# Mutations in a minibinder against an Ammoniphilus DUF2507 protein

The target is a DUF2507 domain-containing protein from Ammoniphilus.

Target sequence: MRQSFAVSSLFKERILLPPESVSNSSLGYLFFREKLLELVLGDSETHILYWVGKELGNSLDILVTEEIEDIFLQLDLGQVHITQQTANLVKYRISHHRFNLLPPSRLEKTCYLEAGFIAGAFEKVTSYYCAAHVTLQENKDQVDVLIEVAIDRAKNLAT

Starting binder sequence: MKRKRVYYEIRLTWRNRGLERTLIVRVDMPTLESAESYVKANLEAVGGSSPDITVTVEEKEEDE

Computed backbone of the complex, before any changes:
């Protein structure tokens, strides 16, 4: 199936891809994450996505934080690996082939939705205050998203 | 006397393309101070305050 050239031209990044090499789900992701969210949210995108993400994570029917890896696979948000884990800090590395399709500046901003989502899930499971931060790990051939979750075990959410 | 439950609303207000938008997030915190501390920690996580966003915390009551 051939993708429309008009669709490819919507994106400012001039990556000339064979039409067959970009799936419809990837184009839908780019439409949402690169174009729509920036238009609707403007300069506030990072903050709003983060707080929306926290609300979504807090709404999950989740029992243990280990479920996050499977949730990400089911939602096609990426493959998740824990790179560091202590009592107060968990670091994730997230990889997905679609991350190379976004400008790094867009990827970093839009992935605050995932950061909020993970932090909210942690609050649901642990009942402690949690916050998350996004950085990127850029290599020659790929970009991974790094999400650091801080857990404040001195402060509880109300029951 | 009937029980009342206190909770907090975090209100995020921003402007984009001439429109003002609001997101309201409920948090169940024991005190206003704890709700404000929570907001501060999470604002720091996303890179601090922005002039384009107003974030406020308001105490609310509901019947149990």
């Amino acid at each position: 199936m051939r993708q429309s050239f008009a669709v490819s031209s919507l994106f400012k990044e001039r990556i000339l891809l064979p039409p067959e090499s970009v799936s419809n789900s990837s184009l839908g992701y780019l439409f949402f994450r690169e174009k729509l969210l920036e238009l609707v949210l403007g300069d506030s995108e990072t903050h709003i996505l983060y707080w929306v993400g926290k609300e979504l994570g807090n709404s999950l029917d989740i029992l243990v934080t280990e479920e996050i890896e499977d949730i990400f696979l089911q939602l096609d948000l990426g493959q998740v690996h824990i790179t560091q884990q202590t009592a107060n800090l968990v670091k994730y590395r997230i990889s997905h082939h679609r991350f190379n399709l976004l400008p790094p500046s867009r990827l970093e901003k839009t992935c605050y939705l995932e950061a909020g989502f993970i932090a909210g899930a942690f609050e649901k499971v642990t009942s402690y205050y949690c916050a998350a931060h996004v950085t990127l790990q850029e290599n020659k051939d790929q970009v991974d998203v790094l999400i650091e979750v801080a857990i404040d075990r001195a402060k509880n959410l109300a029951t | 006397m009937k029980r009342k439950r206190v909770y907090y609303e975090i209100r995020l207000t921003w402007r984009n393309r001439g429109l003002e938008r609001t997101l309201i997030v409920r948090v169940d915190m024991p005190t206003l101070e704890s709700a404000e501390s929570y907001v501060k920690a999470n604002l720091e996580a996303v890179g601090g305050s922005s002039p384009d966003i107003t974030v406020t915390v308001e105490e609310k009551e509901e019947d149990e």

All structures and binding outcomes here come from computation, and none has been measured.

## Step 1. L12F + M29E

According to the prediction, the L12F + M29E variant binds the target less well than the starting design, which remains the reference. On the binder's first strand, F12 meets the same target residues as the leucine, I48 and W51. In a binder loop, M29 lies against target Y129 and L157, whereas E29 hydrogen-bonds to Y129 and gives up L157. A bulkier ring or a charge beside hydrophobic groups could be responsible, but this step cannot separate them.

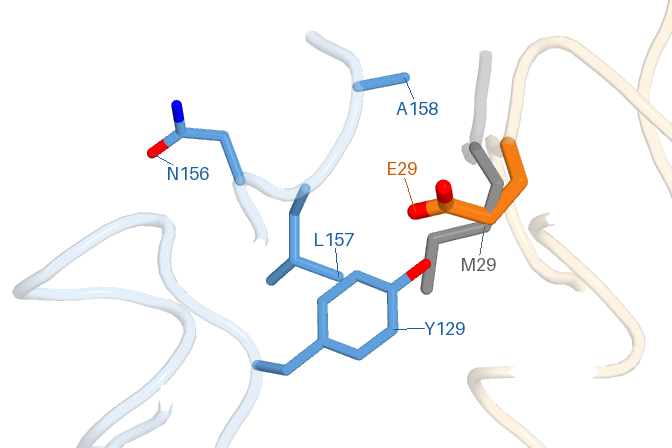
Binder M29E with target Y129, N156, L157 and A158; in the close-ups, the old side chain is gray, the new one orange and the target's residues blue. Only one of the repeated predictions is pictured each time, with dashes for its possible hydrogen bonds; some don't hold up in repeat predictions, and the text doesn't count them.

## Step 2. R5K + M29A

The predicted consequence of R5K + M29A is strengthened binding, and the variant becomes the reference. On the first strand, binder R5 has no persistent target contact, and K5 only grazes target T159. A29 trades the methionine's contacts for a light touch on target Y129 and A158, while binder V25 and D28 gain contacts with target W51 and A158, respectively. A smaller residue may let the loop settle differently, although neither mutation can be credited alone.

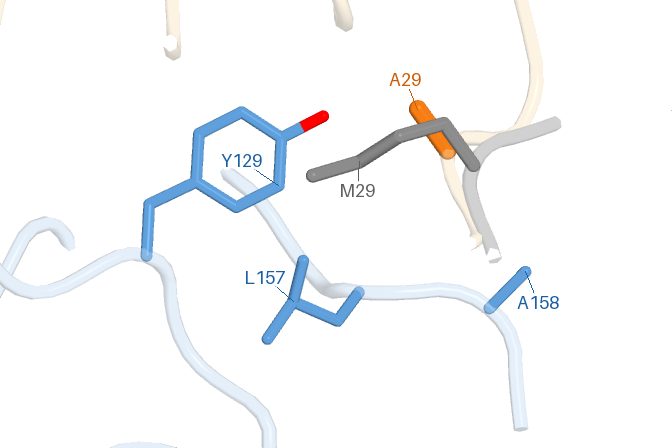
Binder M29A with target Y129, L157 and A158.

## Step 3. L12F

One would expect the L12F variant to bind more weakly than the reference, so it is not kept. Binder L12 touches target I48 and W51, but F12 retains only W51, and binder L23 picks up a contact with I48. The rigid aromatic ring probably fits this hydrophobic patch less well than leucine, which may also account for part of the loss in step 1.

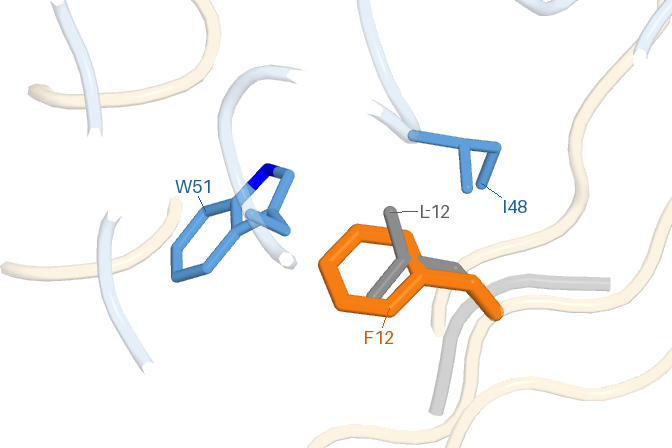
Binder L12F with target I48 and W51.

## Step 4. L43Q

L43Q is predicted to strengthen binding to the target and is carried forward. In the binder's helix, L43 just brushes target H47, and Q43 has no consistent target contact in this variant. Glutamine suits helices and tolerates solvent better than leucine, but the contacts do not explain the gain.

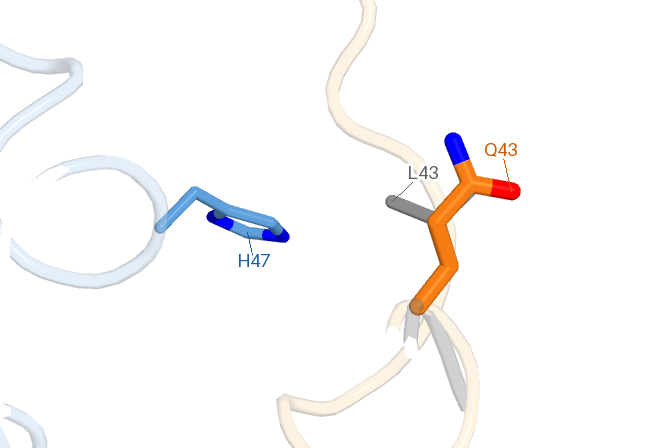
Binder L43Q with target H47.

## Step 5. N42D

According to the prediction, the N42D variant binds better than the reference, which it replaces. N42, in the binder's helix, hydrogen-bonds to target Y50 and K54 and rests against W51. D42 stays in contact with target Y50 and W51, forms a salt bridge with K54, and hydrogen-bonds to W51 and Y129; its backbone also bonds to Y129.

Aspartate is about the size of asparagine, so it plausibly adds a charge complementary to the lysine without crowding the site. Elsewhere, the backbone of binder R26 gains a hydrogen bond to target E55 and binder D28 and P30 reach target L157, while a few contacts disappear, including that of binder L12 with target I48.

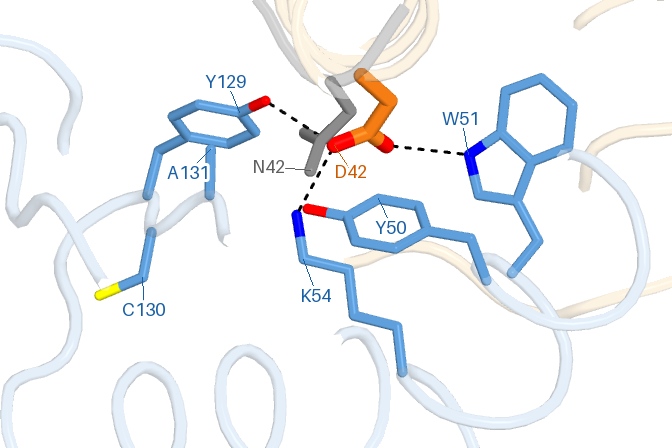
Binder N42D with target Y50, W51, K54 and Y129.

## Step 6. A41R

The expected consequence of A41R is weakened binding, and the reference stands. Binder A41 sits in the helix against target Y129. R41 keeps that contact and forms a salt bridge with target D152, but it also brings a positive charge near target K155. Binder W14 loses its hydrogen bond to the backbone of target V40, and binder V46 loses contact with target T46. Repulsion and added bulk may together outweigh the salt bridge.

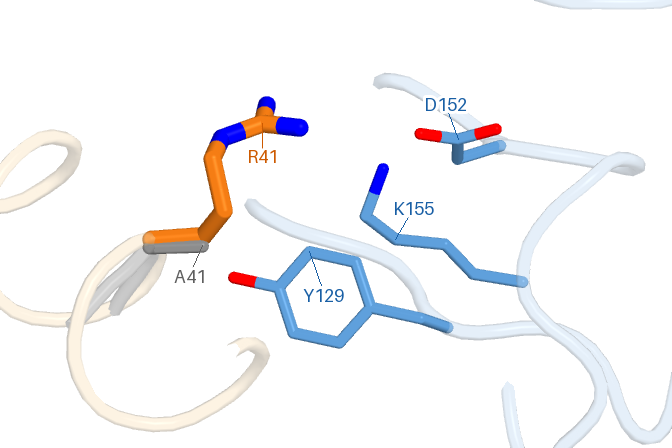
Binder A41R with target Y129, D152 and K155.

## Step 7. R17F + A29G

One would expect the R17F + A29G variant to bind far more weakly than the reference, and both mutations are dropped. Both lie in binder loops. F17 rests against target L39, as R17 does, while G29 loses the alanine's faint contacts with target L157 and T159. Binder V25 and R26 also let go of target E55. Glycine may loosen its loop, or phenylalanine may be a poor substitute for a flexible, charged residue, but their shares are unknown.

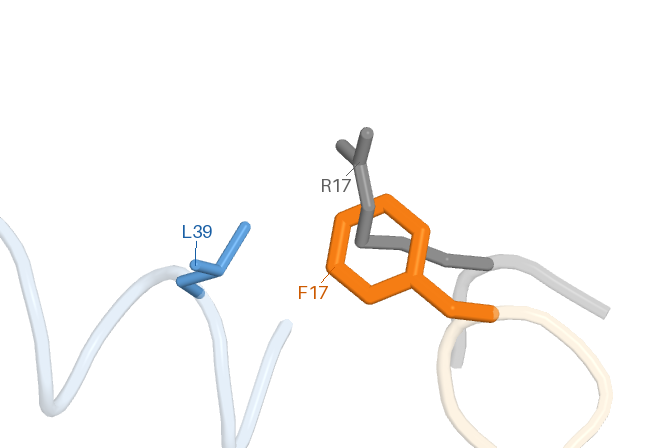
Binder R17F with target L39.

## Step 8. L12I

L12I is predicted to leave binding essentially unchanged, so the reference keeps its leucine. Either residue at binder position 12 contacts target W51, and minor contacts are both gained and lost elsewhere. Together with step 3, this suggests that the site accepts a medium-sized aliphatic side chain more readily than an aromatic ring.

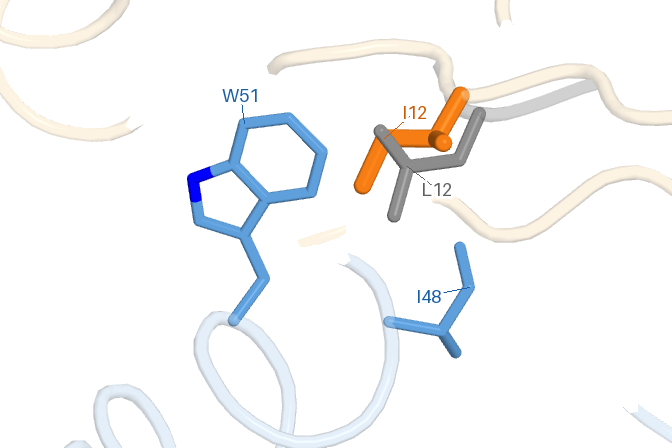
Binder L12I with target I48 and W51.

## Step 9. V46T

According to the prediction, the V46T variant binds less well than the reference and is set aside. V46, in the binder's helix, nestles among target T46, H47, Y50 and Y112. The threonine adds a hydrogen bond to target H47 but no longer touches target T46, and binder I53 loses target I48. Because valine and threonine are similar in shape, the likely cost is placing a hydroxyl in a largely aromatic pocket, which the new bond does not repay.

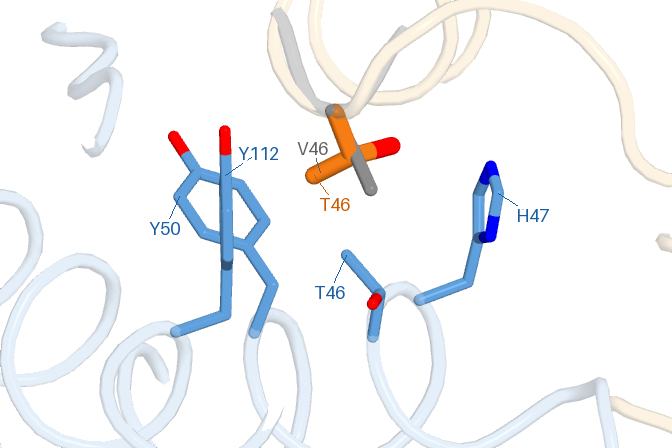
Binder V46T with target T46, H47, Y50 and Y112.

## Step 10. I53N

The predicted consequence of I53N is weakened binding, so isoleucine stays. On the binder's third strand, I53 lies against target I48, whereas N53 leaves it and hydrogen-bonds to target S44. Binder L12 and L23 now touch I48, but the backbone of binder G48 loses its hydrogen bond to target H47. A polar bond at this position appears to be a poor exchange for hydrophobic contact.

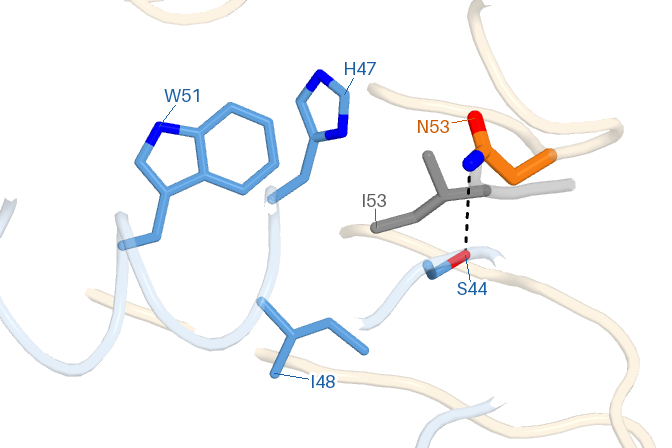
Binder I53N with target S44, H47, I48 and W51.

## Step 11. Y38F

One would expect the Y38F variant to bind about as tightly as the reference, which is retained. Y38, in the binder's helix, contacts target Y129, K155, N156 and L157 and hydrogen-bonds to the backbone of N156. F38 loses the interactions with N156 and keeps the others. The ring therefore seems to do the useful work, with little net contribution from the hydroxyl.

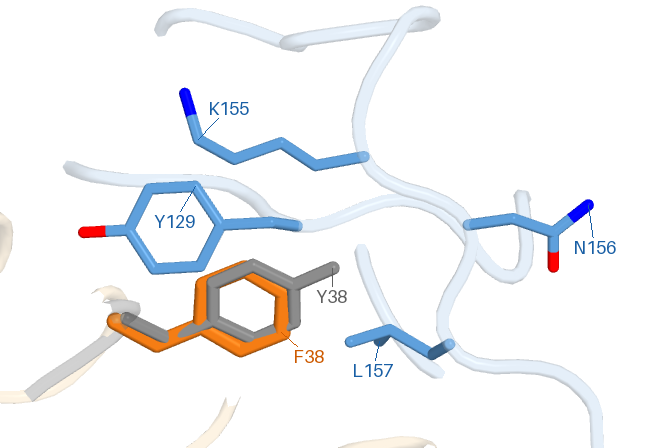
Binder Y38F with target Y129, K155, N156 and L157.

## Step 12. A41W

A41W is predicted to weaken binding greatly and is not adopted. Where the alanine touches only target Y129, binder W41 also reaches C130, A131, A150, D152 and K155. Yet binder W14 loses its interactions with target V40 and L41, and binder D28 loses target L157. As with arginine in step 6, a large side chain here may shift the binder out of its preferred position, so broader local contact need not mean a better fit.

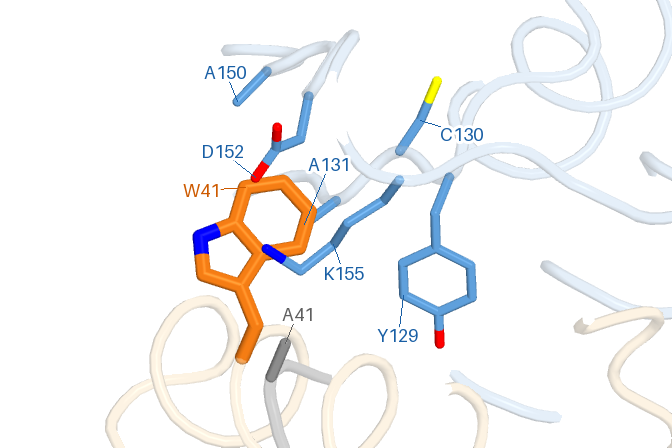
Binder A41W with target Y129, C130, A131, A150, D152 and K155.

## Step 13. R17N + D42N

According to the prediction, the R17N + D42N variant binds less well than the reference, and neither mutation is kept. Binder N17 only skims target L39. Binder N42 restores the earlier hydrogen bonds to target Y50 and K54, at the expense of the salt bridge and the bonds to W51 and Y129. This reverses the gain-producing mutation of step 5 and probably explains some of the loss, though R17N may contribute too.

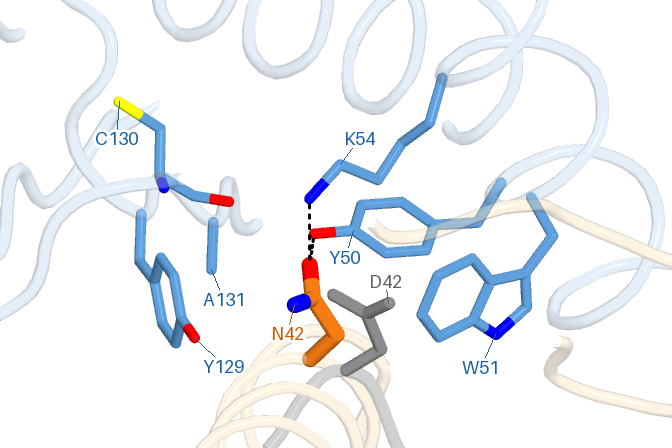
Binder D42N with target Y50, W51, K54 and Y129.

## Step 14. D28M + I53L

The expected consequence of D28M + I53L is strengthened binding, and this variant becomes the reference. In the binder loop, M28 keeps the aspartate's contact with target L157 and extends to N58. On the third strand, L53 keeps target I48 and adds S44 and H47, while binder S50 also gains contact with H47. Methionine is a more natural neighbor for a leucine than aspartate is, and L53 may fit its site better than isoleucine. Either or both could underlie the gain.

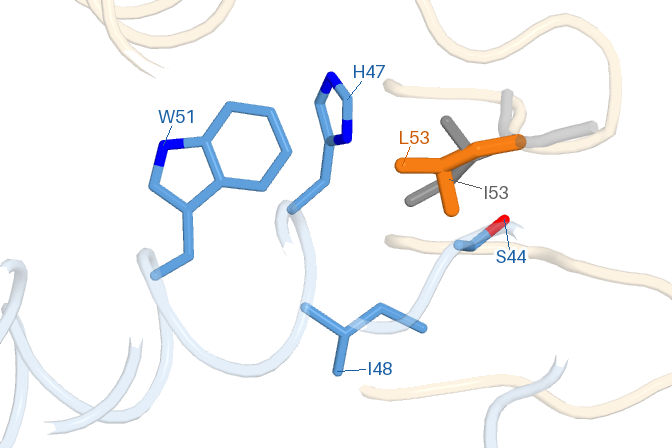
Binder I53L with target S44, H47, I48 and W51.

## Step 15. Y38F + L53R

One would expect the Y38F + L53R variant to bind more weakly than the reference, so it is discarded. Binder F38 again loses target N156. Binder R53 hydrogen-bonds to target S44 and the backbone of D43 and still touches H47, but it abandons I48. Since Y38F alone is about neutral on the earlier reference, L53R is the likelier cause. As in step 10, polar bonds seem unable to replace hydrophobic contact with target I48.

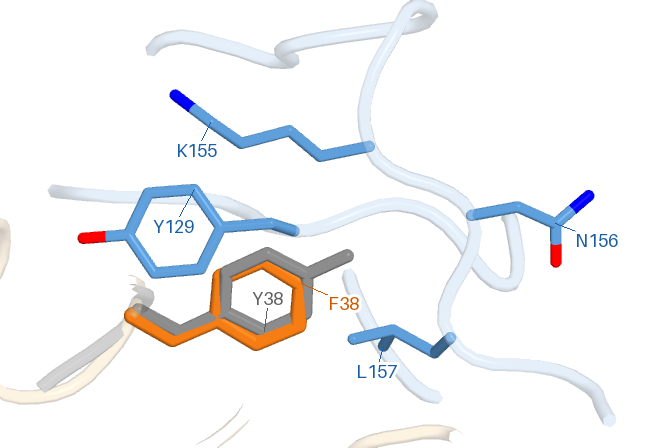
Binder Y38F with target Y129, K155, N156 and L157.

## Step 16. D42L

D42L is predicted to weaken binding severely, and the reference is unchanged. The variant cannot be placed on the target with confidence, so no new contacts can be described. Leucine can form neither the salt bridge to target K54 nor the side-chain hydrogen bonds of binder D42, and it would presumably leave the target's polar groups there without a partner.

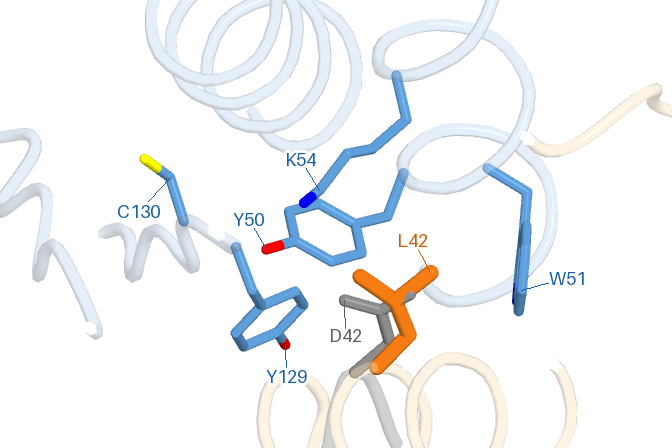
Binder D42L with target Y50, W51, K54, Y129 and C130.

## Final design

The best design is the reference from step 14, carrying R5K + D28M + M29A + N42D + L43Q + I53L. It is predicted to bind far better than the starting design, with a confidently modelled interface.

Final binder sequence: MKRKKVYYEIRLTWRNRGLERTLIVRVMAPTLESAESYVKADQEAVGGSSPDLTVTVEEKEEDE

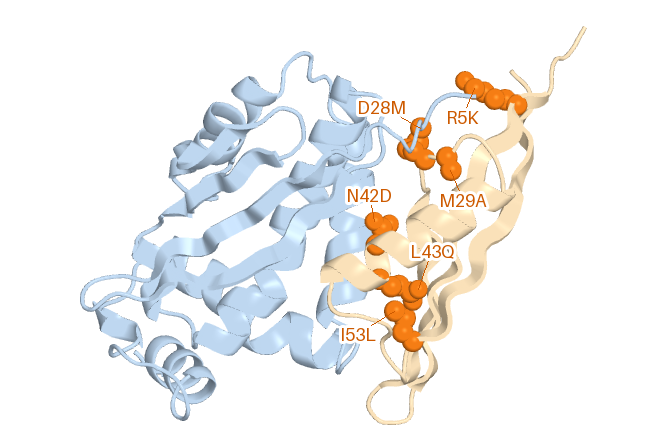
The whole final complex, with the target in pale blue, the binder in pale orange and the side chains that differ from the start as orange spheres.

## What the predictions favor against this target

The predictions favor a hydrophobic face with one well-placed negative charge. Aspartate at binder position 42 pairs with target K54 and hydrogen-bonds to W51 and Y129; asparagine does less well, and leucine far less. Around it, the binder's helix is best served by a small residue at 41, an aromatic ring at 38 and nonpolar valine at 46, facing target H47, Y50 and Y112. Glutamine is preferred to leucine at 43, for unclear reasons.

Target W51 and I48 call for hydrophobic partners. In the final model, binder I10, L12, V25, V39 and V55 gather around W51, with leucine or isoleucine acceptable at 12, while binder L53 and W14 cover I48. Binder W14 and N16 also hydrogen-bond to the target backbone around L39 and V40. The support for binder K5, R17, M28 and A29, and for leucine over isoleucine at 53, is less direct because it comes only from paired mutations.

The predictions disfavor bulk at binder position 41, phenylalanine at 12, loss of the charge at 42, and polar side chains at 46 or 53, even when these make new hydrogen bonds.